The target is a bacterial DUF433 domain-containing protein.

Target sequence: MARYLRAPKTSAQRLELGQYIVADPKICHGKPTFKGTRIMVWQILEELERGMLVDAIVQAWGGKVSRAAVAESMQLARLSLLDENGRLRHPEPTLAAA

Starting binder sequence: MPKNLSPEALEIIGEIVSGKLDRPRARVEAQYGPGSPEARAEIITIIRRFVRRLDRLIERAEQ

Predicted starting complex, target first:
């Protein structure tokens, strides 16, 4: 319950996460959002997890989140899981088990 | 491709992604037992399958 209320550290200042994505303490309590909106990255990732196609997601949000912005959110998610060498960053000592 | 994110940015984004994995992880751990080798192997498989799906969706979005 409280896990997402205890989200990881947010910057006291606006933090640019990419070209389209920002963590701004003034917007949605510093949760990652798409610039110029109050649409949160976790909402987009949830829709992708449910199997929605990128173009359907763009239409569902009235075009306020572009195809490029959706791609960036997926690229950030990928970077959180794999390093630049394609190895798992964590959460387990998992490299030998694959 | 984007440069490496700062540790702060990785932590923020990583918490979102980790939250998406909580339910699948709990399901796998209930089936095989928390911390078991079988559970760990299945969690790795789930993560790598998710990454492959992301790669396909990213490619399609960039077309």
């Amino acid at each position: 319950m409280a896990r997402y209320l205890r989200a990881p550290k947010t910057s006291a200042q606006r933090l640019e996460l990419g070209q389209y994505i920002v963590a701004d303490p003034k917007i949605c309590h510093g949760k990652p959002t798409f610039k110029g909106t109050r649409i949160m990255v976790w909402q987009i990732l949830e829709e992708l997890e449910r199997g929605m196609l990128v173009d359907a997601i763009v239409q569902a949000w009235g075009g306020k989140v572009s195809r490029a912005a959706v791609a960036e959110s997926m690229q950030l998610a990928r970077l959180s899981l794999l390093d630049e060498n394609g190895r798992l960053r964590h959460p387990e000592p998992t490299l030998a088990a694959a | 491709m984007p440069k490496n994110l700062s540790p702060e940015a990785l932590e923020i984004i990583g918490e979102i992604v980790s939250g998406k994995l909580d339910r699948p992880r709990a399901r796998v751990e209930a089936q095989y037992g928390p911390g078991s080798p079988e559970a760990r192997a299945e969690i790795i498989t789930i993560i790598r399958r998710f990454v492959r799906r992301l790669d396909r969706l990213i490619e399609r979005a960039e077309q």

All structures here are predictions, and every binding outcome is computed from them rather than measured.

## Variant 1: L54F

Q: Would L54F make a stronger or a weaker candidate than the starting design, our current lead?

A: Weaker, the prediction suggests. Leu54, in the binder's second helix, rests against the target's Met74, Ala77 and Arg78. With phenylalanine, the binder cannot be placed reliably, perhaps because the rigid ring fits this spot poorly. Leu54 stays.

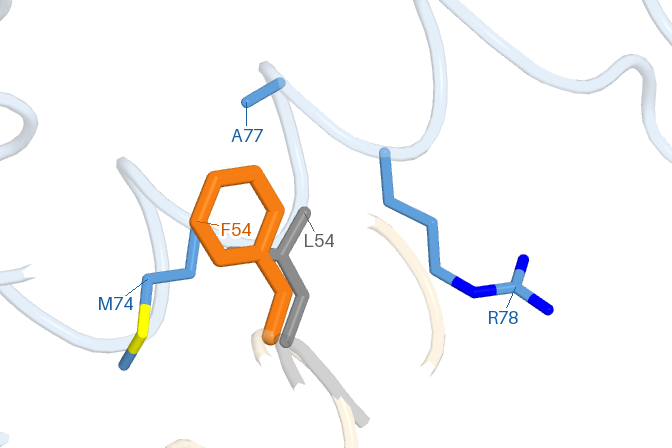
L54F beside the target's Met74, Ala77 and Arg78, with the old side chain gray, the new one orange and target residues blue. The close-ups each come from a single predicted structure, whose polar contacts are dashed; the description keeps to bonds found in a majority of the models.

## Variant 2: V17T

Q: With V17T, does the binder become less sticky toward the target?

A: No, it is predicted to become stickier. Val17, in the binder's first helix, touches the target's Ala77 and Leu81. Threonine, similar in shape, keeps these contacts and adds a hydrogen bond to the target's Ser80, the likely source of the gain. The binder's Arg48 also gains a hydrogen bond to the target's Gly86 backbone. This variant becomes the current lead.

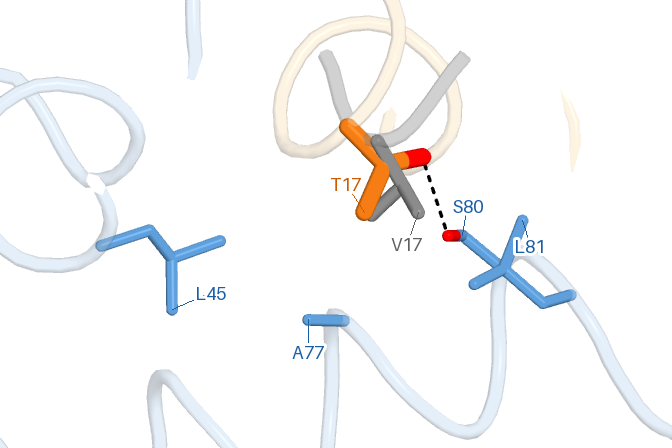
V17T with the target's Leu45, Ala77, Ser80 and Leu81.

## Variant 3: V51I

Q: What's the verdict on V51I?

A: Favourable: predicted binding improves. Val51, in the second helix, meets the target's Arg78, Leu81 and Leu82. Isoleucine gives up Arg78 but keeps the leucines, and its extra carbon may fill this greasy patch more snugly. The current lead now carries V17T+V51I.

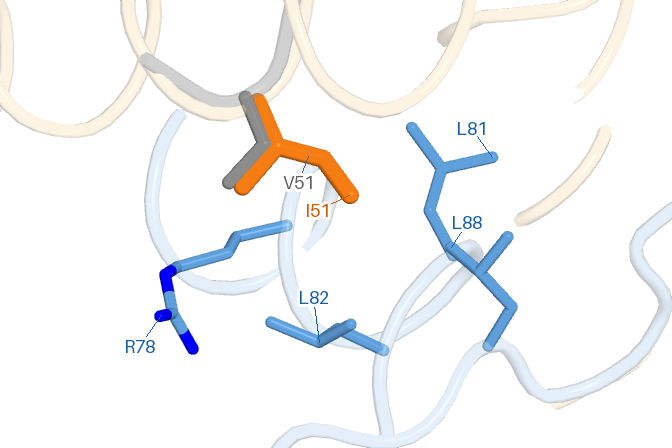
V51I with the target's Arg78, Leu81, Leu82 and Leu88.

## Variant 4: M1H

Q: How does the M1H variant bind compared with the current lead?

A: About equally well, as modelled. Met1, at the tip of the binder's opening loop, touches the target's Gln75, whereas histidine finds no lasting partner. That contact seems dispensable, and the change is not kept.

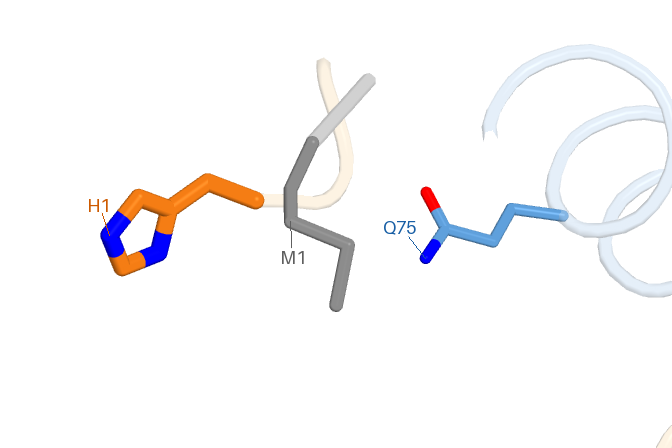
M1H near the target's Gln75.

## Variant 5: E11K

Q: Is the E11K variant expected to keep, gain or lose binding?

A: It is expected to lose some. In the current lead, Glu11 of the first helix forms a salt bridge with the target's Lys9. Lysine puts a positive charge near another positive charge and makes no stable contact, which probably explains the loss. Glu11 stays.

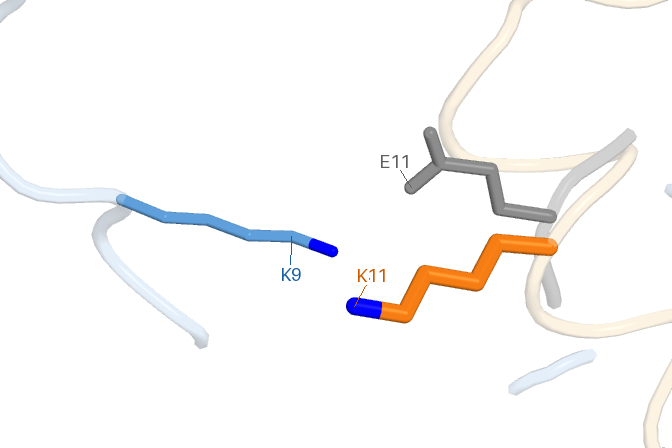
E11K near the target's Lys9.

## Variant 6: R48L

Q: Would R48L make a stronger or a weaker candidate?

A: Weaker, by prediction. Arg48, in the second helix, leans on the target's Leu88 and hydrogen-bonds to its Gly86 backbone. Leucine preserves the Leu88 contact, but its side chain cannot donate a hydrogen bond. Farther along, the binder's Glu62 loses its bond to the target's Gln75. Nonpolar contact alone seems insufficient, so Arg48 stays.

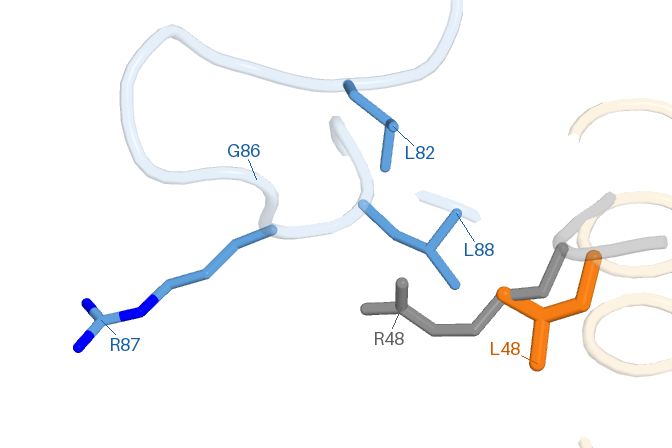
R48L with the target's Leu82, Gly86, Arg87 and Leu88.

## Variant 7: K20F

Q: Does K20F make the binder less sticky?

A: Yes, far less sticky in the prediction. Lys20, in the first helix, lies along the target's Leu45 and forms salt bridges with its Glu46 and Glu49. Phenylalanine still touches the glutamates but offers them no opposite charge, a likely reason for the drop. Lys20 stays.

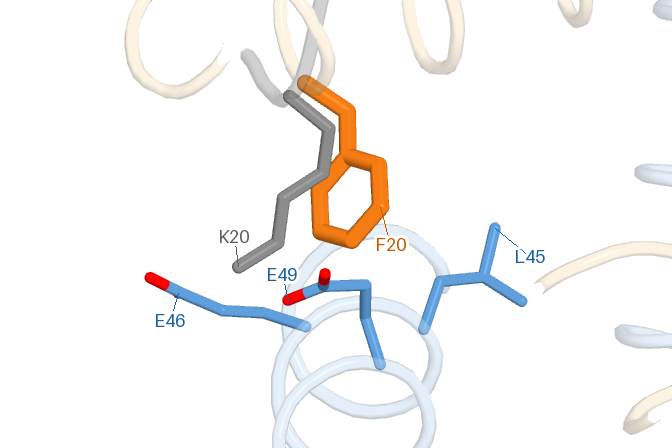
K20F with the target's Leu45, Glu46 and Glu49.

## Variant 8: L21Y

Q: What's the verdict on L21Y?

A: Unfavourable, with weaker predicted binding. Leu21, in the first helix, touches the target's Leu81. Tyrosine keeps that contact and also reaches the target's Pro93, but the binder's Glu11 parts from the target's Lys9, and other contacts lapse too. The larger ring may nudge the binder out of position. Leu21 stays.

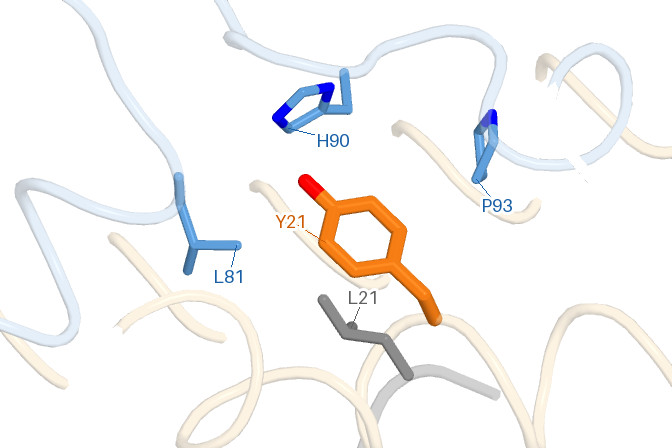
L21Y with the target's Leu81, His90 and Pro93.

## Variant 9: R25K

Q: How does the R25K variant compare with the current lead?

A: It is predicted to bind about the same. Arg25, in the first helix, forms a salt bridge with the target's Glu92 and touches its Pro93. Lysine holds neither consistently, so this link to the target's tail appears to add little. The change is not kept.

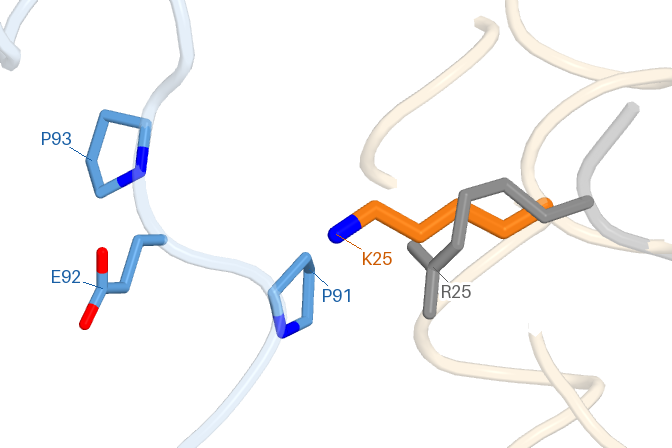
R25K near the target's Pro91, Glu92 and Pro93.

## Variant 10: L54V

Q: Should L54V keep, gain or lose binding?

A: It is predicted to lose binding. The current lead's Leu54 sits against the target's Ala77 and Arg78, while valine touches only the target's Met74. The shorter side chain probably leaves the site underfilled. Leu54 stays.

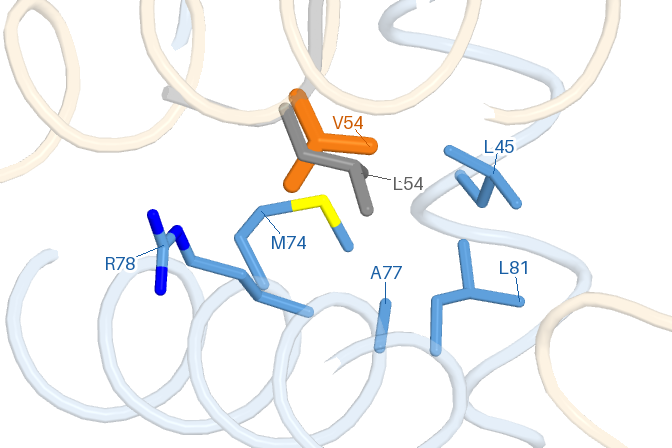
L54V with the target's Leu45, Met74, Ala77, Arg78 and Leu81.

## Variant 11: P2L

Q: Would P2L make a stronger or a weaker candidate?

A: Neither; the predictions are about equivalent. Pro2, in the opening loop, touches the target's Glu72 and Leu76, while leucine settles against nothing. As with Met1, contacts at this end of the binder seem to matter little. Pro2 stays.

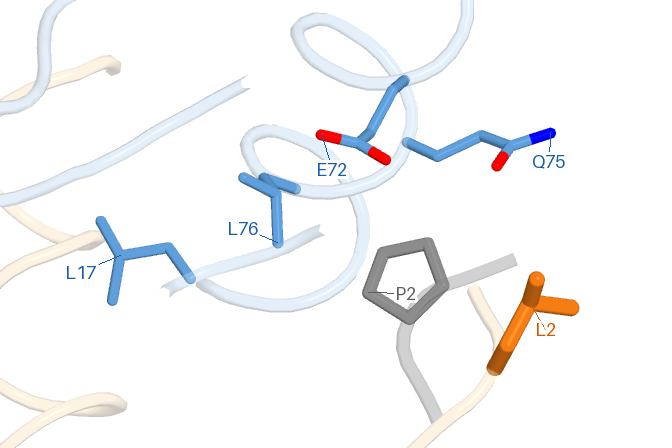
P2L near the target's Leu17, Glu72, Gln75 and Leu76.

## Variant 12: I51W

Q: With I51W, does the binder become less sticky?

A: Yes, it is predicted to be much less sticky. Ile51 nestles against the target's Leu81 and Leu82, but with tryptophan no trustworthy bound arrangement emerges. A site that welcomes the small step from valine to isoleucine apparently has no room for a double ring. Ile51 stays.

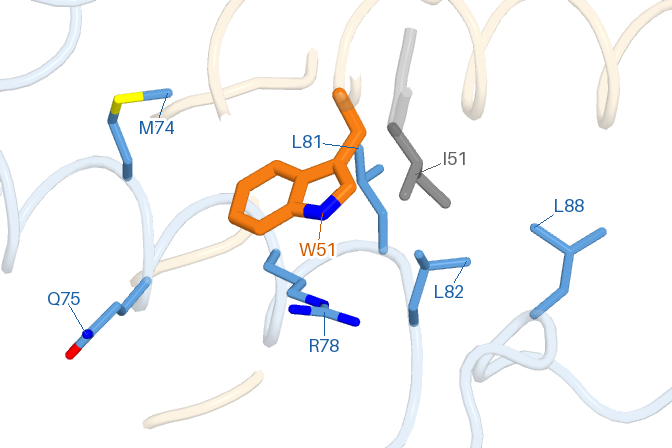
I51W with the target's Met74, Gln75, Arg78, Leu81, Leu82 and Leu88.

## Variant 13: I58N

Q: What's the verdict on I58N?

A: Very unfavourable, with much weaker computed binding. Ile58, in the second helix, covers the target's Met74, Gln75 and Arg78. Asparagine retains only Met74. Long polar side chains such as glutamine and arginine have carbon stems that can pack against nonpolar groups, and isoleucine probably suits these better than a small amide does. Ile58 stays.

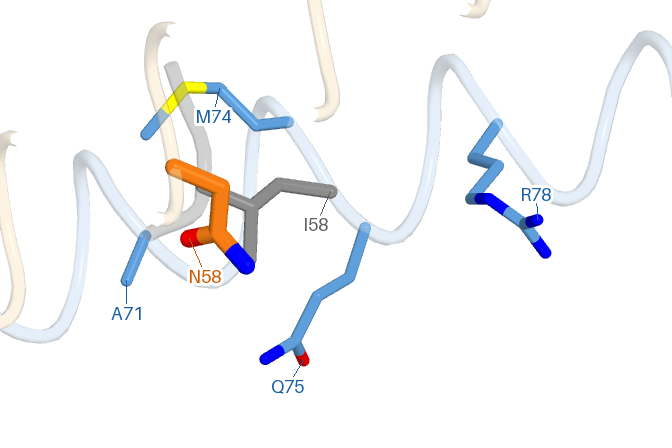
I58N with the target's Ala71, Met74, Gln75 and Arg78.

## Variant 14: L54F

Q: How does L54F fare against the current lead, now that V17T+V51I is in place?

A: It binds far more weakly in the prediction. The ring trades leucine's contacts with the target's Ala77 and Arg78 for the target's Leu45, Leu48 and Met74. The binder's Asp55 also stops resting against Arg78, and its Arg60 loses a backbone hydrogen bond to the target's Arg67. With both smaller and larger replacements faring worse, leucine's size and shape seem to matter, and it stays.

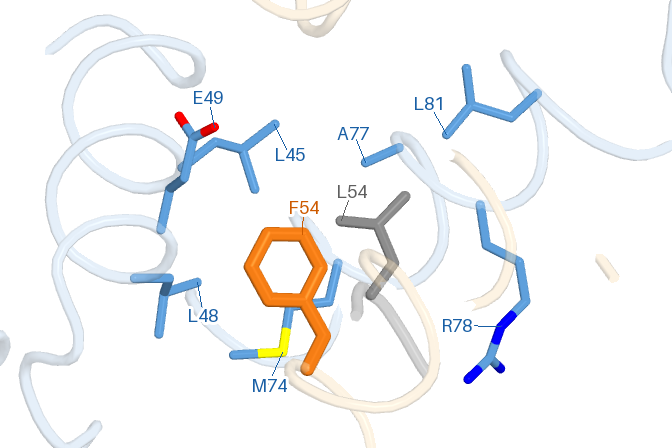
L54F with the target's Leu45, Leu48, Glu49, Met74, Ala77, Arg78 and Leu81.

## Variant 15: I13W

Q: Is I13W expected to keep, gain or lose binding?

A: It is expected to lose a great deal. Ile13, in the first helix, fits against the target's Leu17, Leu79 and Ser80. Tryptophan hydrogen-bonds to the Leu17 backbone and reaches the target's Ile21, Val41, Ser73, Leu76 and Ala77. However, the binder's Leu10 leaves Leu79, and its Ile12 leaves the target's Thr10 and Ser11. The new contacts seem to come at the cost of displacing the helix. Ile13 stays.

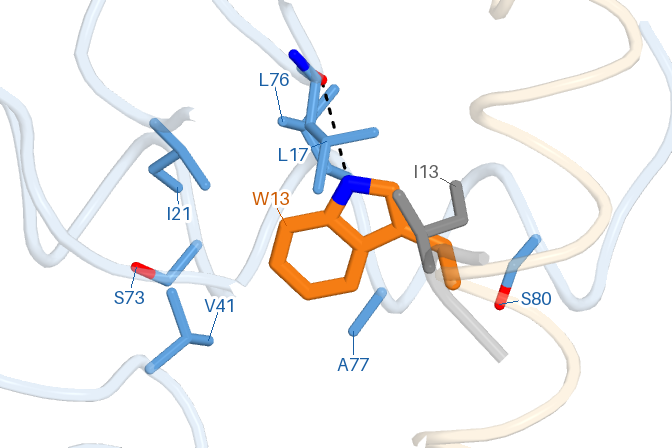
I13W with the target's Leu17, Ile21, Val41, Ser73, Leu76, Ala77 and Ser80.

## Variant 16: L57V

Q: Would L57V make a stronger or a weaker candidate?

A: Stronger, the prediction indicates. At this position in the second helix, leucine and valine both touch the target's Leu48. Elsewhere, the binder's Ile47 regains contact with the target's Leu88, and its Lys20 loses touch with the target's Glu46. These shifts also occur in a weaker variant, so the contacts do not explain the gain. The change is kept.

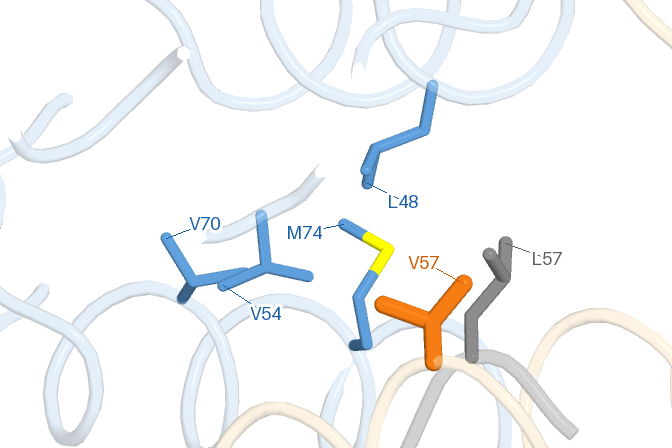
L57V with the target's Leu48, Val54, Val70 and Met74.

## What the predictions favor

The best design carries V17T+V51I+L57V. It is predicted to bind far better than the starting design, with a confidently modelled interface.

Final binder sequence: MPKNLSPEALEIIGEITSGKLDRPRARVEAQYGPGSPEARAEIITIIRRFIRRLDRVIERAEQ

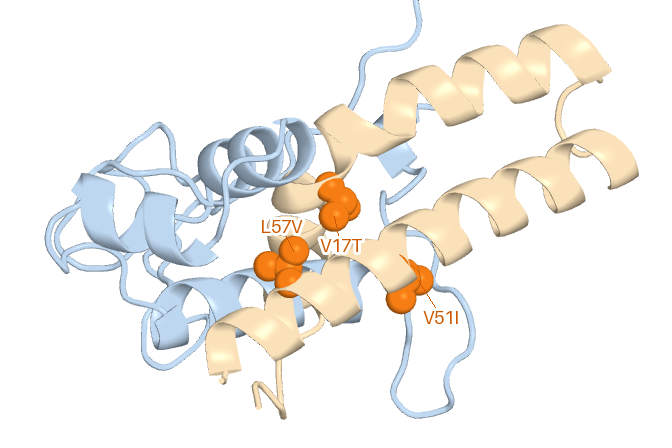
The whole final complex, with the target pale blue, the binder pale orange and the side chains that differ from the start as orange spheres.

The predictions favor medium-sized, nonpolar side chains along the target's helix from Met74 to Leu81 and the adjoining Leu82. On the binder, that means Ile13, Leu21, Ile51, Leu54 and Ile58, with the smaller Val57 facing the target's Leu48.

They also favor polar groups with matching partners: the binder's Thr17 for the target's Ser80, Arg48 for the Gly86 backbone, positive Lys20 for Glu49, and negative Glu11 near Lys9, although that last pairing is not seen in the final model. Binder positions 1, 2 and 25 tolerate the changes tried.

The changes to avoid, by these predictions, are aromatic rings at binder positions 13, 20, 21, 51 and 54, a shorter side chain at 54, a small polar one at 58, charge reversal at 11 and loss of the hydrogen-bond donor at 48.